Interviewer: How does a nanobody grip a mostly helical surface where hydrophobic side chains lie among polar and charged ones? That is the problem at this site on an XRE family transcriptional regulator.

The target sequence: MQTEDSQKIVRRFFEALYRLKDDGKIRGKQTFTREFDINRWNLNKLEKNLASDIFQPAWLTYIVKEYKVSARWLLTGEGDFYETRTGAKP

The starting nanobody: QLQLVESGGGLVQAGGSLRLSCTASGSPYIMGWFRQGPGKEREFVAVIFIEGGLTYYVDSVKGRFTISRDNAKNTLYLQMNSLKSEDTAVYYCAAIGSTGGLSLYWGKGTRVTVSS

Here is the predicted structure of the unmutated complex.
Amino acid sequence: MQTEDSQKIVRRFFEALYRLKDDGKIRGKQTFTREFDINRWNLNKLEKNLASDIFQPAWLTYIVKEYKVSARWLLTGEGDFYETRTGAKP
Amino acid sequence: QLQLVESGGGLVQAGGSLRLSCTASGSPYIMGWFRQGPGKEREFVAVIFIEGGLTYYVDSVKGRFTISRDNAKNTLYLQMNSLKSEDTAVYYCAAIGSTGGLSLYWGKGTRVTVSS
């Protein structure tokens, strides 16, 4: 689709990392970079330029899987930040 | 470049079923379905993360819709059961590519109309 939509998803990824840090789920970007063996310099460069080729889609999978961040929120900005536990019950 | 082609839309009675298909011309990493109802904004329906096979749904379709993918045919499916009038929308296939960076691709959409 448009480059603007892609950059919004990357921006929400960084917002998610800050929110996870504020909620005490991670100590900072370093928790994430160790898990994916990512150069911290490259992650900082991506944060300053959201259009760069550095971002990898697997990073979305990781924070959804490991921290229960809502896929809907990451992809659209809509809904609760975390996956809703009451909505997931049968 | 990814190209996405949807099919399977149509007119169906409430309580009925439809299966939507989306064939991708590339190697997507994440695929999903969105929909836009009359006078509404586009909304998330379901997503599948190709690595790991994780799936997620909007609450209003849980238990009724199933997203799946045939890796051999590079085709995404949405099985829609127990359809309701509120499911009436144009359904869009979306994909995120598997290469470095993030590129989001959309299909042209397929119309689903659920009559009472």
């Amino acid at each position: 689709m448009q480059t603007e939509d892609s950059q919004k998803i990357v921006r929400r990824f960084f917002e998610a990392l800050y929110r996870l840090k504020d909620d005490g789920k991670i100590r900072g970007k370093q928790t994430f970079t160790r898990e994916f063996d990512i150069n911290r310099w490259n992650l900082n460069k991506l944060e300053k330029n959201l259009a760069s080729d550095i971002f990898q889609p697997a990073w979305l999978t990781y924070i959804v899987k490991e921290y229960k961040v809502s896929a809907r929120w990451l992809l659209t900005g809509e809904g609760d930040f975390y996956e809703t536990r009451t909505g997931a019950k049968p | 470049q990814l190209q996405l082609v949807e099919s399977g839309g149509g007119l169906v009675q409430a309580g009925g079923s439809l299966r939507l298909s989306c064939t991708a011309s590339g190697s997507p990493y994440i695929m999903g379905w969105f929909r836009q109802g009359p006078g509404k904004e586009r909304e998330f329906v379901a997503v599948i993360f190709i690595e790991g096979g994780l799936t997620y749904y909007v609450d209003s379709v849980k238990g009724r819709f199933t997203i799946s993918r045939d890796n051999a045919k590079n085709t995404l499916y949405l099985q829609m059961n127990s359809l309701k009038s509120e499911d009436t929308a144009v359904y869009y296939c979306a994909a995120i590519g598997s290469t470095g960076g993030l590129s989001l691709y959309w299909g042209k959409g397929t119309r689903v109309t659920v009559s009472s």

Designer: Every structure and binding effect here is inferred by computation rather than observed. Numbering runs sequentially along each chain, not by an antibody scheme. All mutations are in the nanobody, and each round builds on the best design so far, the current lead.

Interviewer: Would you label Tyr56 to His a gain, a loss or neutral for binding?

Designer: A predicted loss. Tyr56 rests against target Val64, Ala71 and Glu83, whereas the histidine variant has no reliable placement. The smaller, more polar ring probably covers that patch less well.

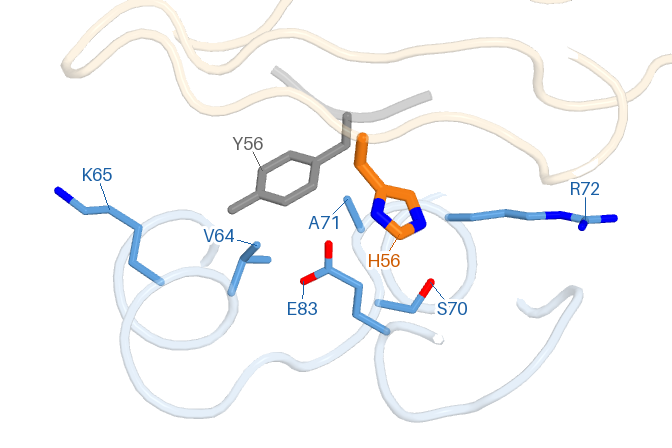
Tyr56 to His near target Val64, Ala71 and Glu83, with the old side chain gray, the new one orange and target residues blue. These views use one predicted model apiece and draw its polar contacts as dashes; the text goes by what most predictions agree on, which may be fewer bonds.

Interviewer: Does Leu104 to Tyr outperform the current lead?

Designer: No, it is predicted to underperform. Leu104 only grazes target Asp5, Ser6 and Ile9. A bulky ring may fit poorly there, but the variant's position is too uncertain to tell.

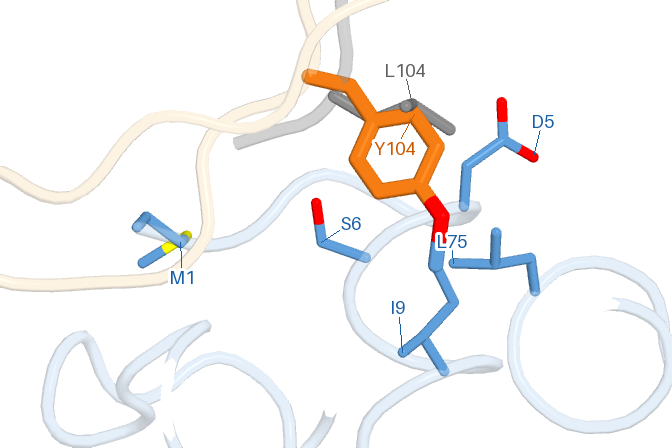
Leu104 to Tyr near target Asp5, Ser6 and Ile9.

Interviewer: Does Leu54 to Pro, with Leu104 to Ser, disrupt association?

Designer: Yes, modelled association suffers severely, and no convincing complex emerges. Leu54 lies against target Lys65, and proline could distort its loop, while serine removes hydrophobic bulk near target Ile9. Either mutation could be responsible.

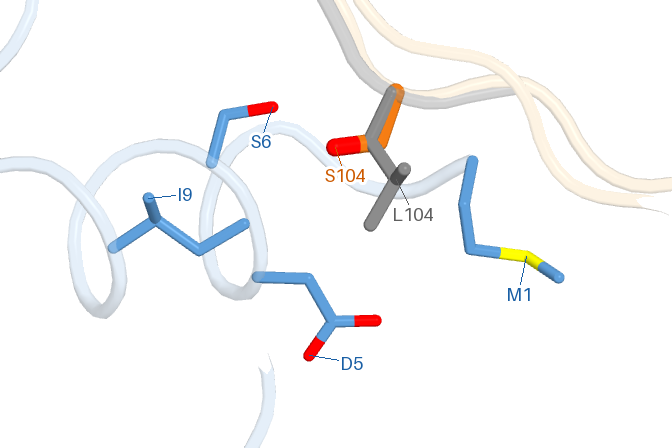
Leu104 to Ser, overlaid on the earlier design's pose, near target Asp5, Ser6 and Ile9.

Interviewer: Does Phe49 to Ala, with Leu102 to Phe, strengthen binding?

Designer: No, predicted binding gets far weaker, with no dependable pose. Phe49 covers target Leu60, Thr61, Val64 and Ala71. Leu102 nestles among target Ser6, Ile9, Val10 and Phe55, with a backbone hydrogen bond to that serine. The pair may empty one patch and crowd the other, though their effects cannot be separated.

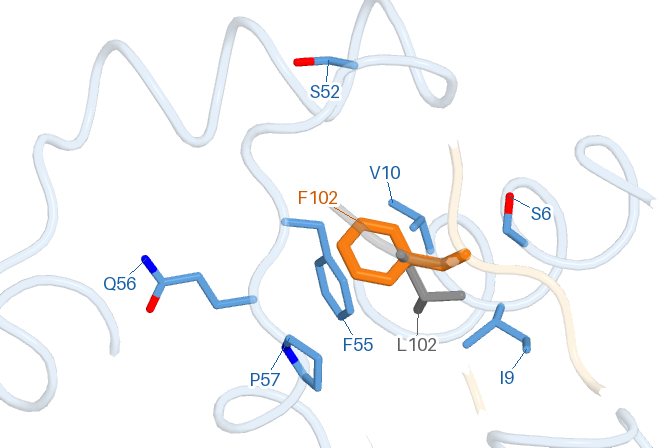
Leu102 to Phe near target Ser6, Ile9, Val10 and Phe55.

Interviewer: What's the effect of Tyr29 to His together with Thr99 to Gln?

Designer: Strongly positive in the prediction, so both enter the current lead. His29 keeps tyrosine's contacts with target Pro57 and Ala58 and adds a hydrogen bond to target Thr61, whose hydroxyl suits a ring nitrogen. Gln99 brushes target Pro57, where threonine has no consistent partner. The new bond is a plausible explanation, but neither mutation is tested alone.

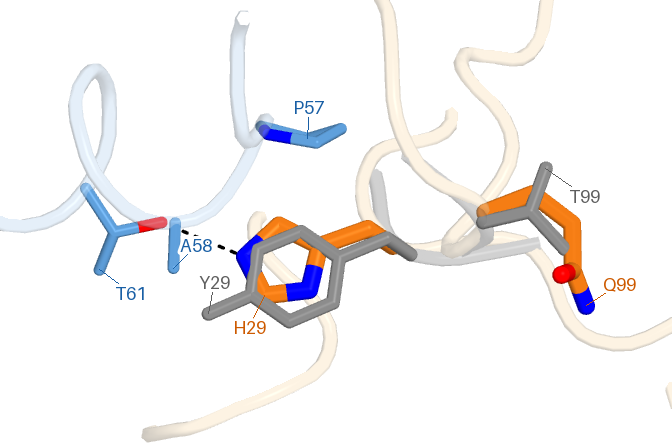
Tyr29 to His and Thr99 to Gln near target Pro57, Ala58 and Thr61.

Interviewer: Is Ile96 to Lys worse at binding than the current lead?

Designer: Yes, it is computed to be far worse. Ile96 makes a nonpolar contact with target Pro57, and the lysine variant cannot be placed reliably. Burying a charge there is probably costly.

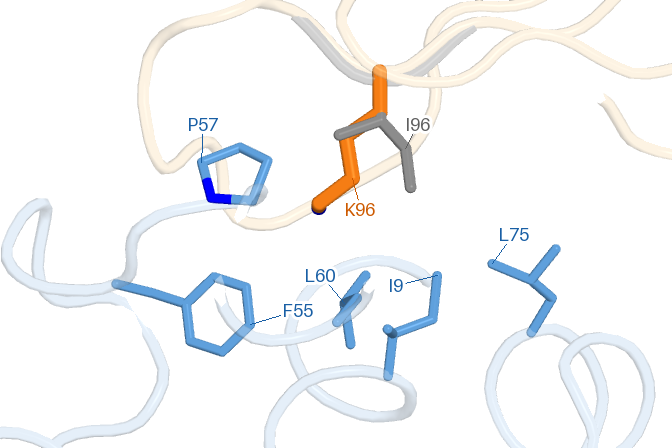
Ile96 to Lys, overlaid on the earlier design's pose, near target Phe55, Pro57 and Leu60.

Interviewer: Gain, loss or neutral for Gly52 to Ala?

Designer: A predicted gain, and it carries forward. Glycine makes no lasting contact, while alanine just reaches target Thr61. So light a touch explains little, though the methyl group may also steady the loop.

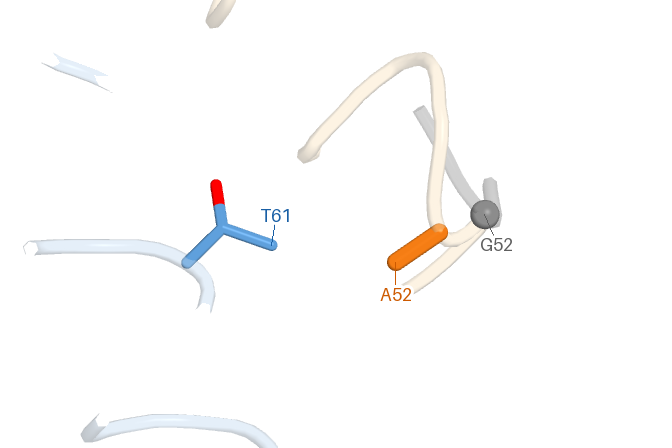
Gly52 to Ala near target Thr61.

Interviewer: Does Ala52 to Leu, with Leu102 to Thr, outperform the current lead?

Designer: No, it is expected to bind far worse, and its placement is unresolved. Leucine may be too large beside target Thr61, while the short, polar threonine may fail to cover target Ile9, Val10 and Phe55. Neither can be singled out.

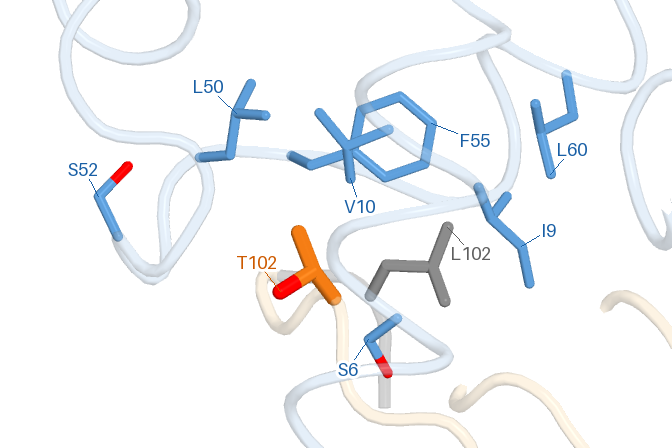
Leu102 to Thr near target Ser6, Ile9, Val10 and Phe55.

Interviewer: Does Leu54 to Glu disrupt association?

Designer: Yes, predicted association weakens. Leucine leans on target Lys65, but glutamate hardly meets it despite the opposite charge. Nanobody His29 also loses its contact with target Ala58. The lysine's hydrocarbon stem may be the more useful surface here.

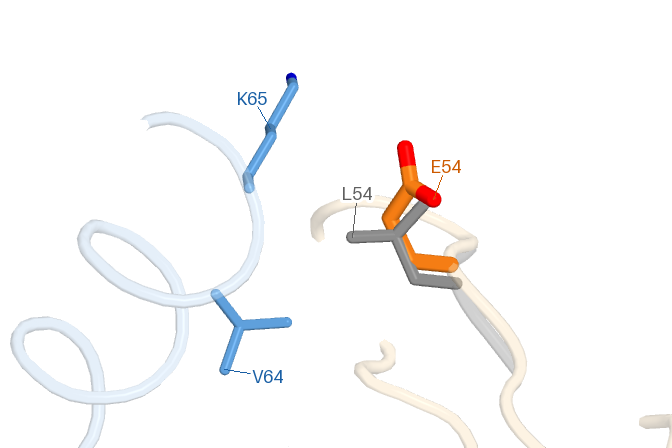
Leu54 to Glu near target Val64 and Lys65.

Interviewer: Does Gly101 to Arg strengthen binding?

Designer: No, computed binding gets weaker. Gly101 forms backbone-to-backbone hydrogen bonds with target Asp53 and Phe55. Arginine instead lies against that aspartate and bonds to the backbone of target Ala51, apparently a poor exchange for the original pairing.

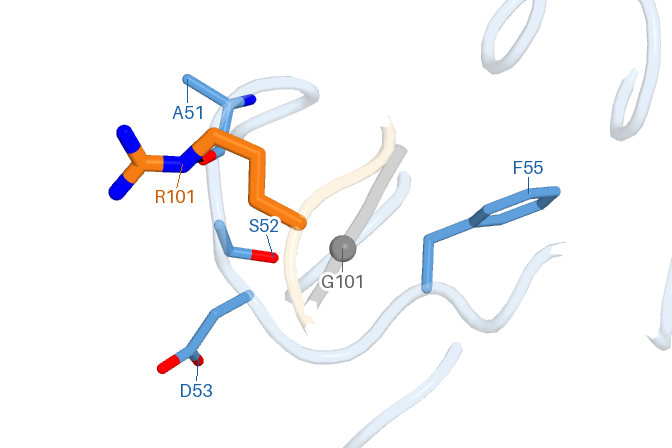
Gly101 to Arg near target Ala51, Asp53 and Phe55.

Interviewer: What's the effect of Leu104 to Gln?

Designer: Strongly negative for predicted binding. In the current lead, Leu104 has a backbone hydrogen bond to target Gln2, whereas glutamine merely skims target Asp5, Ser6 and Ile9. Elsewhere, nanobody His29, Ile96 and Leu102 lose packing against target Ala58, Pro57 and Ser6 respectively, although Leu102 picks up that proline. This suggests that a peripheral mutation can shift the wider interface.

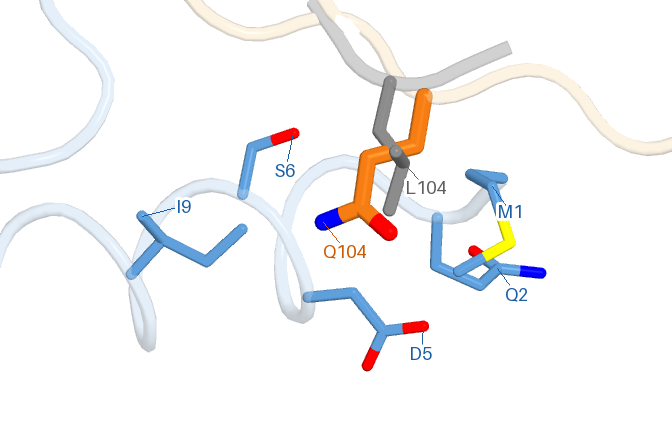
Leu104 to Gln near target Gln2, Asp5, Ser6 and Ile9.

Interviewer: Is Gln99 to Tyr worse than the current lead?

Designer: No, their predicted binding is comparable, so Gln99 stays. Glutamine lightly touches target Gln56 and Pro57, and tyrosine brushes only the former. Neither seems to contribute much packing.

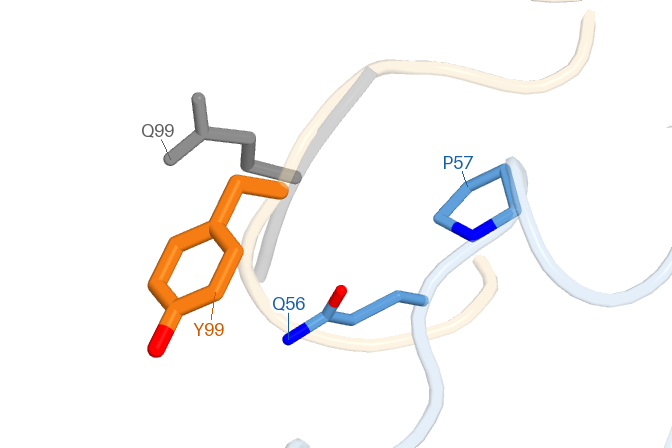
Gln99 to Tyr near target Gln56 and Pro57.

Interviewer: How would you label Gly101 to Leu?

Designer: A loss in modelled binding. Leucine contacts target Met1 and Asp53, but the backbone bonds to target Asp53 and Phe55 disappear, and nanobody Leu102 loses target Val10. Since arginine also breaks those bonds, the pairing probably depends on glycine's small size or backbone freedom.

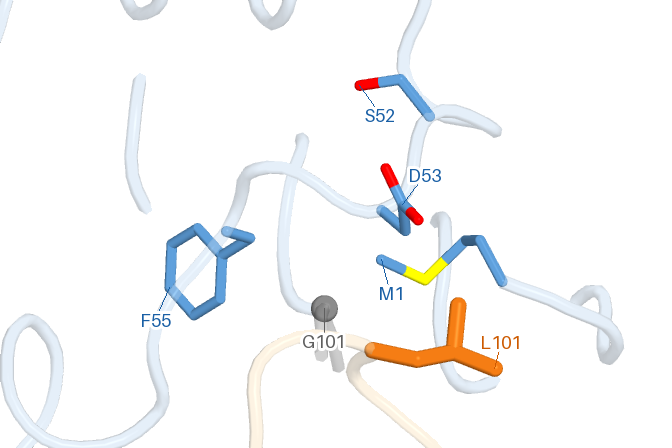
Gly101 to Leu near target Met1, Asp53 and Phe55.

Interviewer: Does Ile96 to Val outperform the current lead?

Designer: No, it underperforms in the prediction. Both side chains sit against target Pro57, so the contacts do not explain the difference. Valine, one carbon smaller, may fill the space less completely.

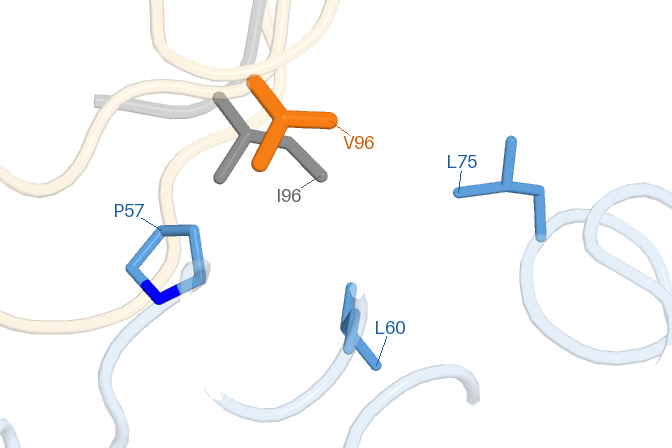
Ile96 to Val near target Pro57, Leu60 and Leu75.

Interviewer: Does Leu54 to Ala disrupt association?

Designer: Yes, association is expected to weaken. Alanine loses leucine's hold on target Lys65. Nanobody Ala52 now meets that lysine, but nanobody Tyr56 loses target Glu83. Taken with the glutamate result, this suggests position 54 needs both reach and nonpolar character.

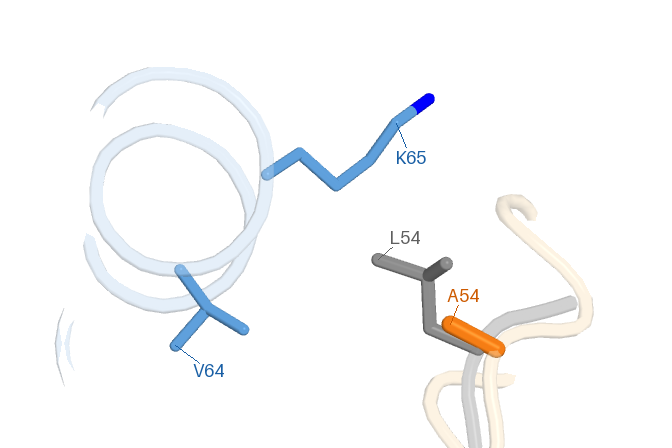
Leu54 to Ala near target Val64 and Lys65.

Interviewer: Does Gly100 to Pro strengthen binding?

Designer: Yes, it strengthens predicted binding and joins the current lead. Glycine makes only glancing contact with target Asp53, Phe55 and Gln56, while proline settles against the aspartate. Its ring also restricts the backbone, which may hold neighbouring nanobody Gly101 ready for hydrogen bonding.

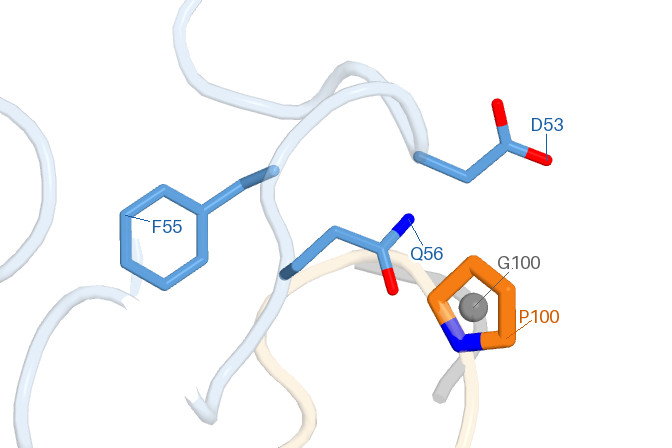
Gly100 to Pro near target Asp53, Phe55 and Gln56.

Interviewer: What's the effect of Phe49 to Gln?

Designer: Negative by a large margin, as computed. Phenylalanine spans target Leu60, Thr61, Val64 and Ala71, and with glutamine no trustworthy arrangement emerges. A flexible amide is probably a poor substitute for a broad ring on this largely nonpolar patch.

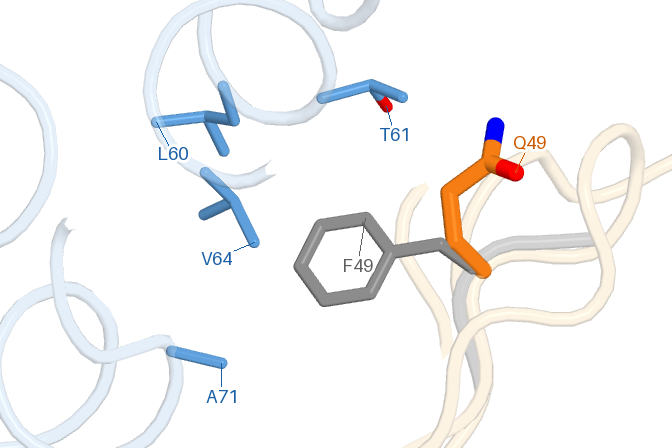
Phe49 to Gln, overlaid on the earlier design's pose, near target Leu60, Thr61, Val64 and Ala71.

Interviewer: Which design comes out best overall?

Designer: The one carrying Tyr29 to His, Gly52 to Ala, Thr99 to Gln and Gly100 to Pro. It is predicted to bind far better than the start, and its interface is modelled with confidence.

Its sequence: QLQLVESGGGLVQAGGSLRLSCTASGSPHIMGWFRQGPGKEREFVAVIFIEAGLTYYVDSVKGRFTISRDNAKNTLYLQMNSLKSEDTAVYYCAAIGSQPGLSLYWGKGTRVTVSS

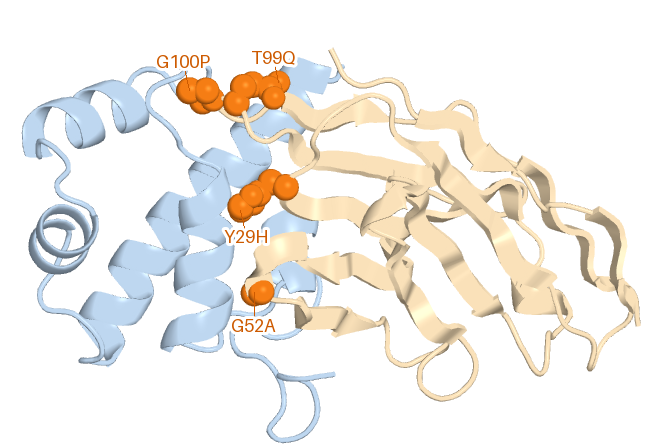
The whole final complex, with the target pale blue, the nanobody pale orange and side chains that differ from the start as orange spheres.

Interviewer: What does this target want from a binder?

Designer: The predictions favor well-fitted hydrophobic packing against its helices. On the nanobody, that means an aromatic Phe49 over the patch around target Leu60, Tyr56 beside target Val64 and Ala71, a full-sized Ile96 on target Pro57, and a nonpolar Leu54 along target Lys65. Leu104 beats each replacement tried. Leu102 covers target Ile9, Val10 and Phe55, though the evidence for keeping it comes from paired mutations. Nanobody Ile30, Phe34, Phe44 and Val47 add packing whose importance is untested.

At the target's loop, they favor backbone pairing through nanobody Gly101, with a rigid Pro100 beside it. Near target Thr61, they favor a small Ala52 and, less certainly, a hydrogen-bonding His29, while nanobody position 99 accepts glutamine or tyrosine. They argue against large side chains at nanobody position 101, polar or charged replacements for the hydrophobic contacts, and shortening positions 54 or 96.